# Reading a minibinder's interface with fly transferrin

The binder covers a patchwork of loops, strand segments and helices on a transferrin-like domain of transferrin from the flesh fly Sarcophaga peregrina. Aromatic rings and prolines lie among charged side chains on this surface, and the binder presents 94 residues folded into three helices.

Target sequence: YRMCVPQKYYEDCLNLLKDPSEAGIRMECVAGRDRIDCLDKINQRKADVLASEPEDMYVAYHTKNSDYKVISEIRTQEDKDAAFRYEGIILVKKNSNIHSLKELRGAKSCHTGFGRNVGFKIPVTKLKNAHILKVSMDPELTATERELKALSEFFSESCLVGTYSPYPETDRLLKKKYPNLCALCEKPEQCNYPDKFSGYDGAIRCLDKGKGEVAFTKVQFIKKYFGMVPGVTAEGDPSEFEYLCEDGSRRPLNGPACSWAQRPWTGYISNVDAVSGDEKLHNLQHRLEKFFENGLHAENKEAASHLLINPNAVYHSKPQAVDPKEYLEKAGYKDVIERDG

Starting binder: SFRELENRAEALHNEFFALLDQLDDALSSNNPEYRKEEAKKIIEKLFDVMGQMLEIQFKMARKVDGEDQPEFLEYIFKLVKQQMAQIKQTIKEH

The predicted pose of the binder on its target:
């Protein structure tokens, strides 16, 4: 089997293949210009497998006459049994009158920051696709400004720190045009880093200790903030808060979370000809497992790490080959990627 | 064209934020060797994106004959300073 890697990692790949498996299962290294060129080589049958991010799987899914398959995942030791890399959640106070996604309208919102997945991209995308958030089609506005305008009209006040444009003057003008997006921040006049109400924990703090009514963050930081992880001191009282679920139900923080979006794992992608039938699929997955195990014991740890092989990484074979479309849709992540184009 | 350069600048800006999320994920690990190696790789990518952004900013300034202006150098410094502040905040969360 031929593993495609970006050119800059080709020598790293060769270093990991110095000692082929005693089982007679062999891997070869193929160089592409980048991961997109590697996808093309897989589609042309010039390569067999590529380590892919969800964004690469999105490109694969939109390639005409393609037959790509996701066959395995690179998970973490901490979350080796989790179906998803992380989960985005909605946090409210227990006594809040917010009982649905529609009732988020007019709320005081706490975000991790502009352009971040769980605090910005996921809320915008999920609310838009639920037909709750209206994003302007004004051709005079950039895609970025359309979203900022939509958020500024939807929420009464927010803390959305960060640089809204790569141009500092445009960033300044956008913050003057939509000043309510900065109103809940520690330093509304800056509306940028550093700010104690920014980031995953800062969004929670904005709700708990600031004037926020809803926070968009990820479940790992809920547990850290409220001392629900061994050895962590709580910054607030978890009994005062609940998760808001997509269906309008509430869940206490001392039980299972409900999430409205999840990021899927990094994985290996192949084509149908390489993995059609249980025998072919199993054979490639076994070779990848051996390649991964060999990389874990490599003397050149930097070379292994460039190929996503390190002591915290866990190789996970999927029981079935999965279409990239289905893989992204099962996670609810396809919409987030489509937002970026 | 100038429009193509603007579109590339926007794409790199979005990539910068995606890399910040990845940096946060790497720094959240309990494995100190993994944190060190992944953070290094992601920070290298962040600097590469910042470098590409600077190249585009100079190309755009050249198209409007502004690359020699003192205001342009101050603008570049401000851009880099804001990007560094965002990286620092992400590290501080850990």
């Amino acid at each position: 089997y031929r593993m495609c890697v970006p050119q800059k990692y080709y020598e790293d790949c060769l270093n990991l293949l110095k000692d082929p498996s005693e089982a007679g299962i062999r891997m070869e290294c193929v160089a592409g210009r980048d991961r997109i060129d590697c996808l093309d080589k897989i589609n042309q049958r010039k390569a067999d497998v590529l380590a892919s991010e969800p964004e690469d799987m999105y490109v694969a899914y939109h390639t005409k006459n393609s037959d790509y398959k996701v066959i395995s995942e690179i998970r973490t030791q901490e979350d080796k049994d989790a179906a998803f890399r992380y989960e985005g959640i909605i946090l409210v106070k227990k006594n809040s009158n917010i009982h649905s996604l529609k009732e988020l309208r007019g709320a005081k919102s706490c975000h991790t920051g502009f352009g971040r997945n769980v605090g910005f991209k996921i809320p915008v995308t999920k609310l838009k696709n639920a037909h709750i958030l209206k994003v302007s089609m004004d051709p005079e506005l950039t895609a970025t400004e359309r979203e900022l305008k939509a958020l500024s009209e939807f929420f009464s006040e927010s803390c959305l720190v960060g640089t809204y444009s790569p141009y500092p003057e445009t960033d300044r003008l956008l913050k003057k045009k939509y000043p309510n997006l900065c109103a809940l921040c520690e330093k509304p006049e800056q509306c940028n880093y550093p700010d104690k109400f920014s980031g995953y924990d800062g969004a929670i703090r904005c709700l708990d200790k600031g004037k926020g009514e809803v926070a968009f963050t990820k479940v790992q930081f809920i547990k850290k903030y409220f001392g629900m992880v061994p050895g962590v001191t709580a910054e607030g009282d978890p009994s005062e808060f609940e998760y808001l679920c997509e269906d309008g139900s509430r869940r206490p923080l001392n039980g299972p979370a409900c999430s409205w979006a999840q990021r899927p794992w990094t994985g290996y992608i192949s084509n149908v000809d390489a993995v059609s039938g249980d025998e072919k699929l199993h054979n490639l997955q076994h070779r990848l497992e051996k390649f991964f195990e060999n990389g874990l014991h490599a003397e050149n740890k930097e070379a292994a790490s460039h190929l996503l092989i390190n002591p915290n990484a866990v190789y996970h074979s999927k029981p079935q080959a999965v279409d990239p479309k289905e893989y992204l849709e099962k996670a609810g992540y396809k919409d987030v990627i489509e937002r970026d184009g | 064209s100038f429009r193509e350069l603007e579109n590339r600048a926007e794409a790199l800006h979005n990539e910068f934020f995606a890399l910040l999320d990845q940096l946060d994920d790497a720094l959240s690990s309990n494995n100190p060797e993994y944190r060190k190696e992944e953070a290094k790789k992601i920070i290298e990518k962040l600097f590469d994106v910042m470098g590409q952004m600077l190249e585009i900013q100079f190309k755009m300034a050249r198209k409007v004959d502004g690359e020699d202006q003192p205001e342009f150098l101050e603008y570049i410094f401000k851009l880099v300073k804001q990007q560094m502040a965002q990286i620092k905040q992400t590290i501080k969360e850990h």

Every complex described here is a predicted structure, and every effect on binding is computed rather than measured. Each mutant is made from, and compared with, the incumbent, meaning the best design so far. Changes always refer to the binder.

## Helices 1 and 3 and the loop after helix 1

Q: In helix 1, binder E6 grazes target Y167, and binder D24 lies against target Y200 and forms a salt bridge with K218. In helix 3, binder L79 grazes target P166 and P168. Sort the E6N, D24K, L79E mutant into a bin: predicted stronger binder, weaker binder, or no change.

A: Much weaker binder, and the starting design stays. The mutant has no reliable placement on the target. A lysine facing target K218 could turn attraction into repulsion, and glutamate may suit the prolines poorly, but the three changes cannot be separated.

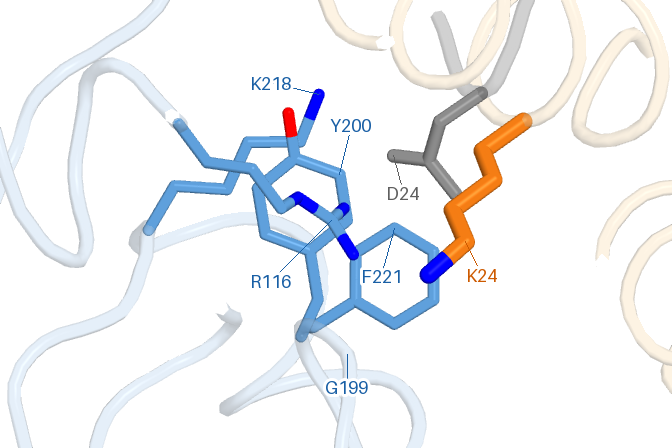
D24K near target R116, Y200 and K218, with the old side chain in gray, the new one in orange and target residues in blue. Here and below, any dashes link polar atoms that lie close in one sampled model; the discussion ignores those that don't recur across predictions.

Q: Say we engineer only L79V, shortening that leucine at the edge of target P166 and P168. Is a gain, a loss, or no real change in binding expected?

A: No real change, so the incumbent stays. Valine rests against target P168, and either hydrophobic side chain seems adequate here.

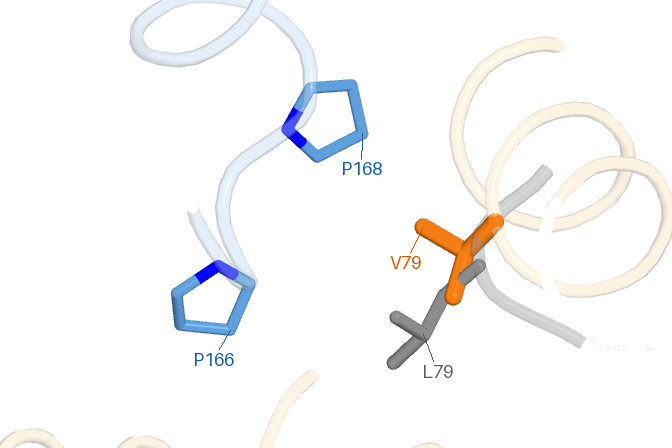
L79V beside target P166 and P168.

Q: Binder N30, in the loop after helix 1, hydrogen-bonds through its backbone to target E78. In which direction does N30I push predicted binding?

A: Sharply upward, and this mutant becomes the incumbent. Isoleucine nestles among target I74, R85, W265 and T266, probably burying nonpolar surface that asparagine suits less well. The pose also adjusts, bringing binder A9 to target Y167, binder E33 to target Y9 and binder Q82 to target N192.

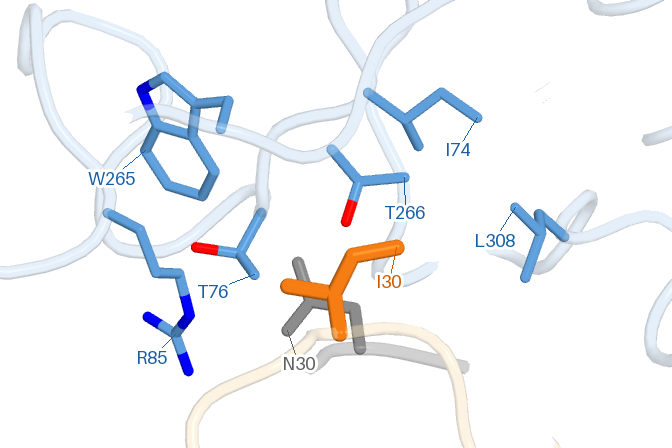
N30I among target I74, R85, W265 and T266, with the old binder overlaid on the new pose.

Q: Binder I30 occupies that patch, binder E10 in helix 1 skims target P166, and binder Q82 in helix 3 hydrogen-bonds to target T163 and N192. Does predicted binding survive E10S, I30V and Q82L intact?

A: Yes, at about the same level, and the incumbent stays. Valine keeps the patch and also touches target T76, while serine remains marginal. Leucine still meets target N192 without the hydrogen bonds, which suggests they are dispensable.

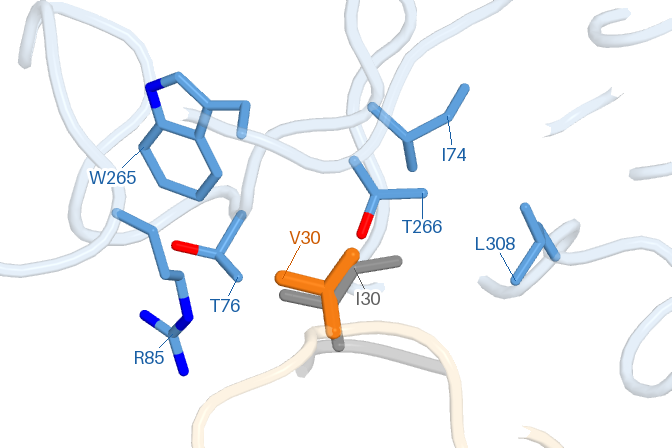
I30V among target I74, T76, R85, W265 and T266.

## The target-facing side of helix 1

Q: Binder D21 hydrogen-bonds to the backbone of target N117 and forms a salt bridge with target K121. Which bin does the prediction give D21N: stronger binder, weaker binder, or no change?

A: Stronger binder, and D21N is carried forward. The salt bridge goes, but asparagine hydrogen-bonds to the backbones of target G115 and N117 and to the N117 side chain, and leans on R116. An amide can both donate and accept hydrogen bonds, which likely fits this loop better than a carboxylate that only accepts.

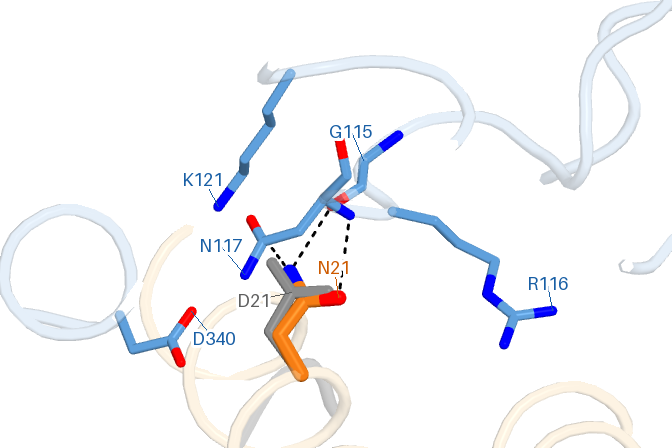
D21N beside target G115, R116, N117 and K121.

Q: Binder F17 lies against target F114 and G115. Say we introduce F17H: a predicted gain, loss, or no real change?

A: No real change, and the incumbent stays. Histidine loses target G115 but holds F114, so a smaller, more polar ring appears sufficient.

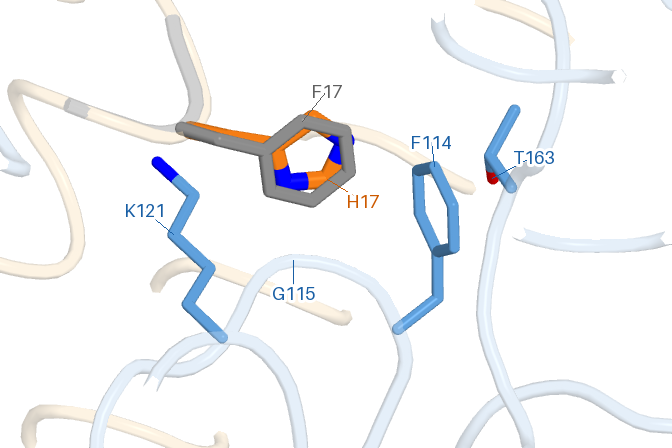
F17H beside target F114 and G115.

Q: Binder D25 touches target Y86 and Y333, hydrogen-bonds to Y86 and, through its backbone, to R263, and sits near the like-charged D340. Which way does D25E move modelled binding?

A: Nowhere; it stays put, as does the incumbent. The longer acid adds a salt bridge with target R263 and a hydrogen bond to Y333. However, it approaches target E55, and binder D24 loses its bridge to target K218, so gains and costs may cancel.

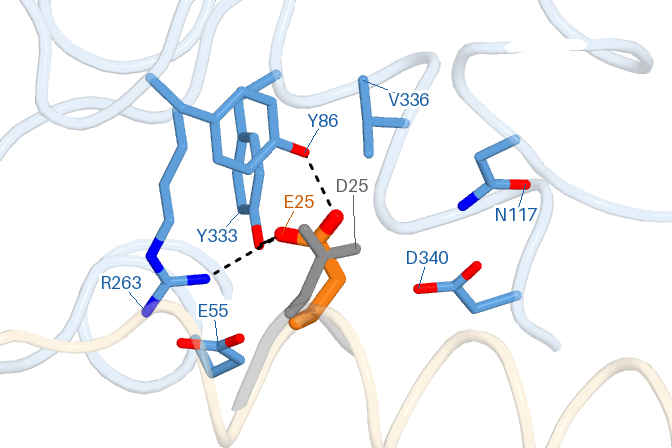
D25E among target E55, Y86, R263 and Y333.

Q: Binder Q22 grazes target D340, and binder I30 fills the patch by target W265. In helix 3, binder E93 forms a salt bridge with target R116, hydrogen-bonds to the Y200 backbone and touches Y200 and F221. Is binding expected to survive Q22A, I30T and E93R intact?

A: No, it weakens, and the mutant is dropped. Alanine makes no lasting contact, and threonine trades some packing for hydrogen bonds to target T266 and the I74 backbone. Arginine puts a positive charge beside target R116, a plausible cause, though it is not tested alone.

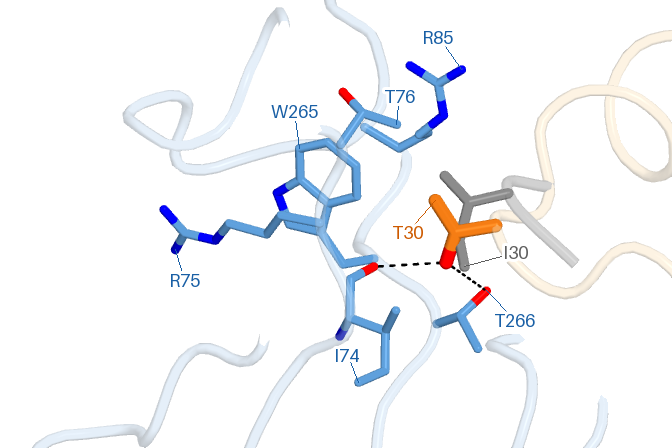
I30T beside target I74, W265 and T266.

## Helix 3 and contacts along the binder's length

Q: Binder Y75, in helix 3, rests on target P168. Sort Y75F by predicted effect: stronger binder, weaker binder, or no change.

A: No change, so tyrosine stays. Phenylalanine meets target P168 too, implying that the hydroxyl adds little.

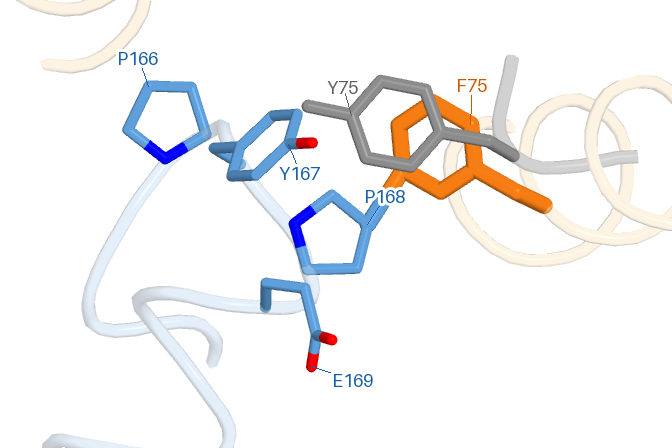
Y75F beside target P166, Y167 and P168.

Q: Binder D25 sits by target Y86, R263 and Y333, binder Y75 on target P168, and binder Q82 against target N192. Say we combine D25E, Y75W and Q82A. Does the prediction show a gain, a loss, or no real change?

A: A gain, and all three changes enter the incumbent. Tryptophan spreads over target T163, P166, Y167, P168 and D171 and hydrogen-bonds to the P166 backbone. Glutamate again bridges to target R263, while alanine only skims the surface. Since D25E alone makes little difference, the broad indole ring is the likeliest contributor, but Q82A or the combination could also matter.

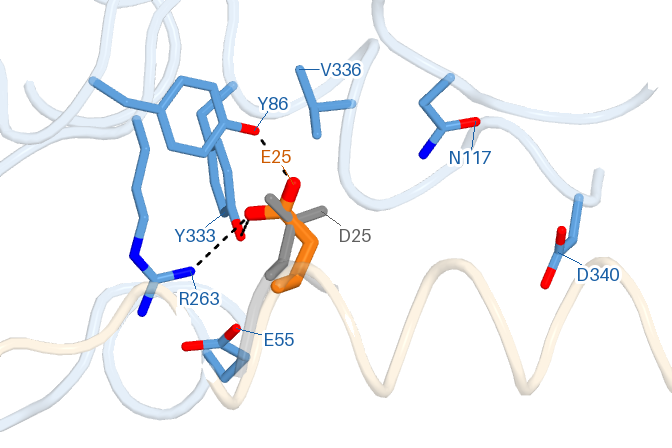
D25E, one of this mutant's changes, among target E55, Y86, R263, Y333 and V336.

Q: Binder I30 sits in the patch by target W265. In helix 3, binder E71 forms a salt bridge with target R172, and binder F72 touches target Y167 and P168. In which direction do I30T, E71Y and F72Y push computed binding?

A: Nowhere much, and the incumbent stays. Both tyrosines contact target P168, and the R172 bridge is lost. Threonine keeps much of the packing and hydrogen-bonds to target T266 and the I74 backbone. Its branched shape may let it stand in for isoleucine, which casts further suspicion on E93R in the earlier I30T mutant.

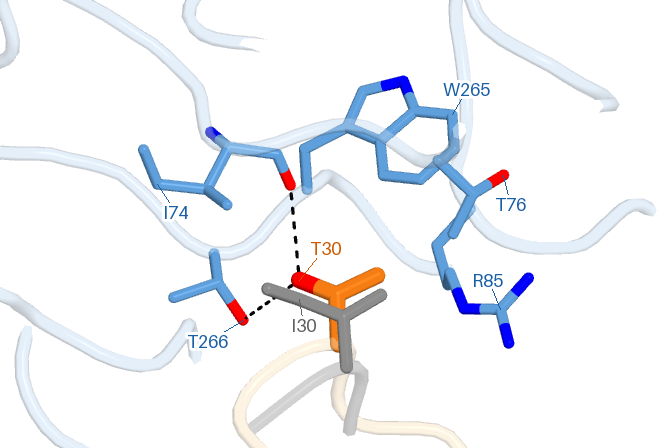
I30T among target I74, T76, R85, W265 and T266.

Q: Binder H94, at the chain's end, has no lasting target contact in the incumbent. Does predicted binding come through H94Y intact?

A: Yes, intact but about level, so histidine stays. Tyrosine hydrogen-bonds to target K218 and touches F221. A terminal residue may be too mobile for such contacts to count for much.

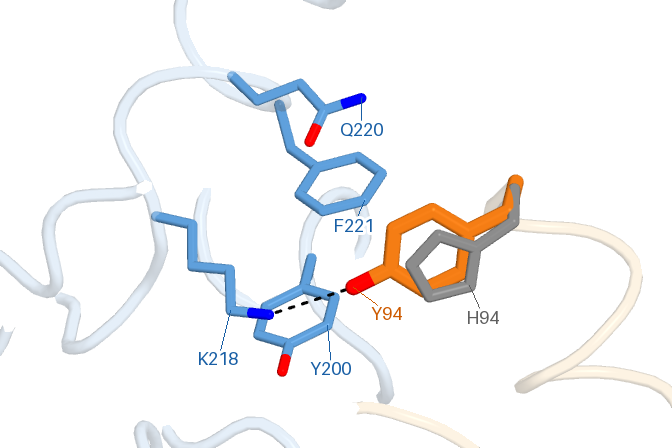
H94Y near target K218 and F221.

Q: Binder Q86, in helix 3, lies against target Y193. Is Q86E predicted to give a stronger binder, a weaker binder, or no change?

A: A weaker binder, so glutamine stays. Glutamate keeps target Y193 and adds a hydrogen bond to the T163 backbone, so its contacts do not explain the decline. Partly burying a charge may be costly, and binder F2 and F72 also lose contact with target Y167 and P168, respectively.

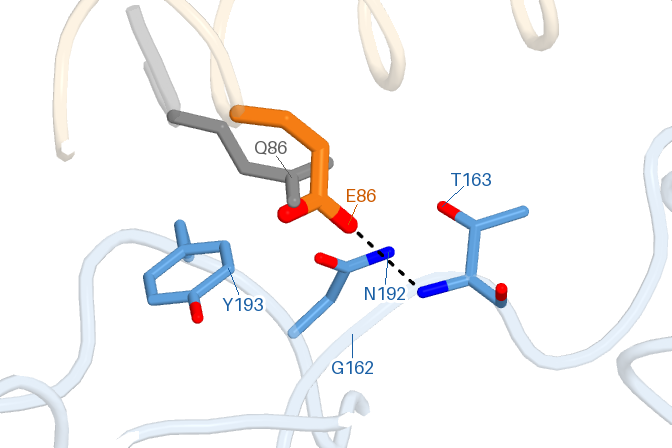
Q86E near target T163, N192 and Y193.

## Helix 1 and the target loop around N117

Q: Binder F17 now touches only target F114. Say we make F17H in this incumbent: expected gain, loss, or no real change?

A: No real change, and phenylalanine stays. Histidine again meets target F114, supporting the idea that either ring serves.

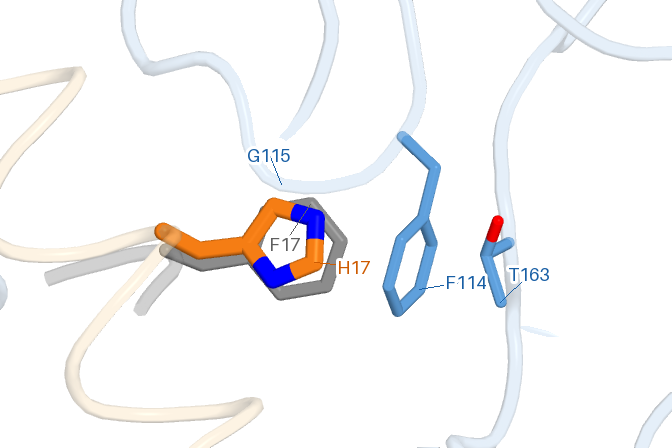
F17H near target F114, G115 and T163.

Q: Binder N21 hydrogen-bonds to target G115 and N117, binder E25 to target Y86, R263 and Y333, and binder E93 pairs with target R116. Which way do N21D, E25Y and E93V push predicted binding?

A: Downward, and none is kept. Aspartate bridges to target R116 but loses the G115 bond. Tyrosine lies on target P54, E55 and R263 without the old polar bonds, and valine touches F221 but cannot pair with R116. The lost polar interactions probably add up, though only position 21 has separate evidence, from the earlier D21N.

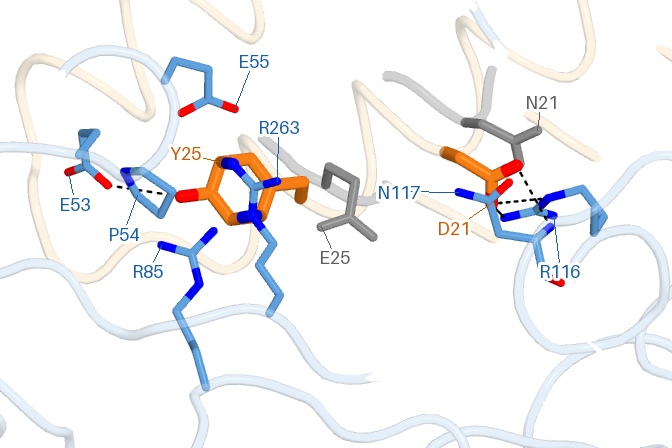
E25Y and N21D near target P54, E55, R116, N117 and R263.

Q: Binder N21 holds target G115 and N117, binder I30 sits by target W265, and binder W75 covers the stretch around target P168. Does modelled binding survive N21R, I30L and W75N intact?

A: No, it weakens, and the incumbent stays. Arginine bridges to target D340 but approaches the positive K121 and loses the N117 hydrogen bonds. Leucine gives up target I74 and T266 while reaching R75, and asparagine at 75 retains only target P168. Any of these poorer fits could contribute.

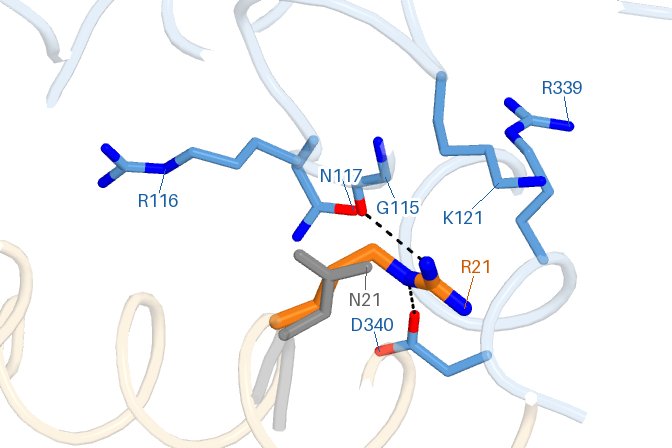
N21R among target G115, R116, N117, K121 and D340.

## The whole interface

The best design carries D21N, D25E, N30I, Y75W and Q82A. It is predicted to bind far better than the starting design, with a confidently modelled interface.

Final binder: SFRELENRAEALHNEFFALLNQLDEALSSINPEYRKEEAKKIIEKLFDVMGQMLEIQFKMARKVDGEDQPEFLEWIFKLVKAQMAQIKQTIKEH

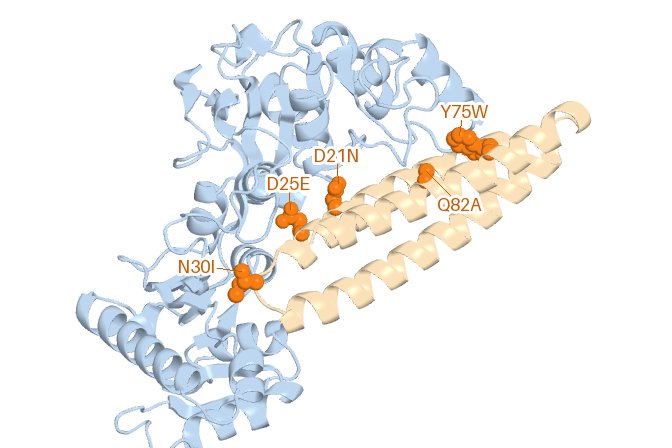
The final complex, with the target in pale blue, the binder in pale orange and side chains that differ from the start as orange spheres.

The predictions most clearly favor a branched side chain at binder position 30, against target I74, T76, R85, W265 and T266. Isoleucine has the direct evidence, while valine and threonine each appear in a mutant that holds level. They also favor asparagine at binder position 21, bonding to target G115 and N117. Tryptophan at 75, spanning the surface around target P166 and P168, is favored too, although its effect is never isolated.

Acids at binder positions 24 and 93 pair with target R116 in the final model, and glutamate at 25 pairs with target R263, though aspartate there does about as well. Binder positions 17, 79 and 94 accept the similar side chains tried.

The predictions disfavor glutamate in place of binder Q86. With less certainty, because other changes accompany them, they argue against positive charges at 21, 24 or 93, and against stripping the polar contacts at 25 or the large ring at 75.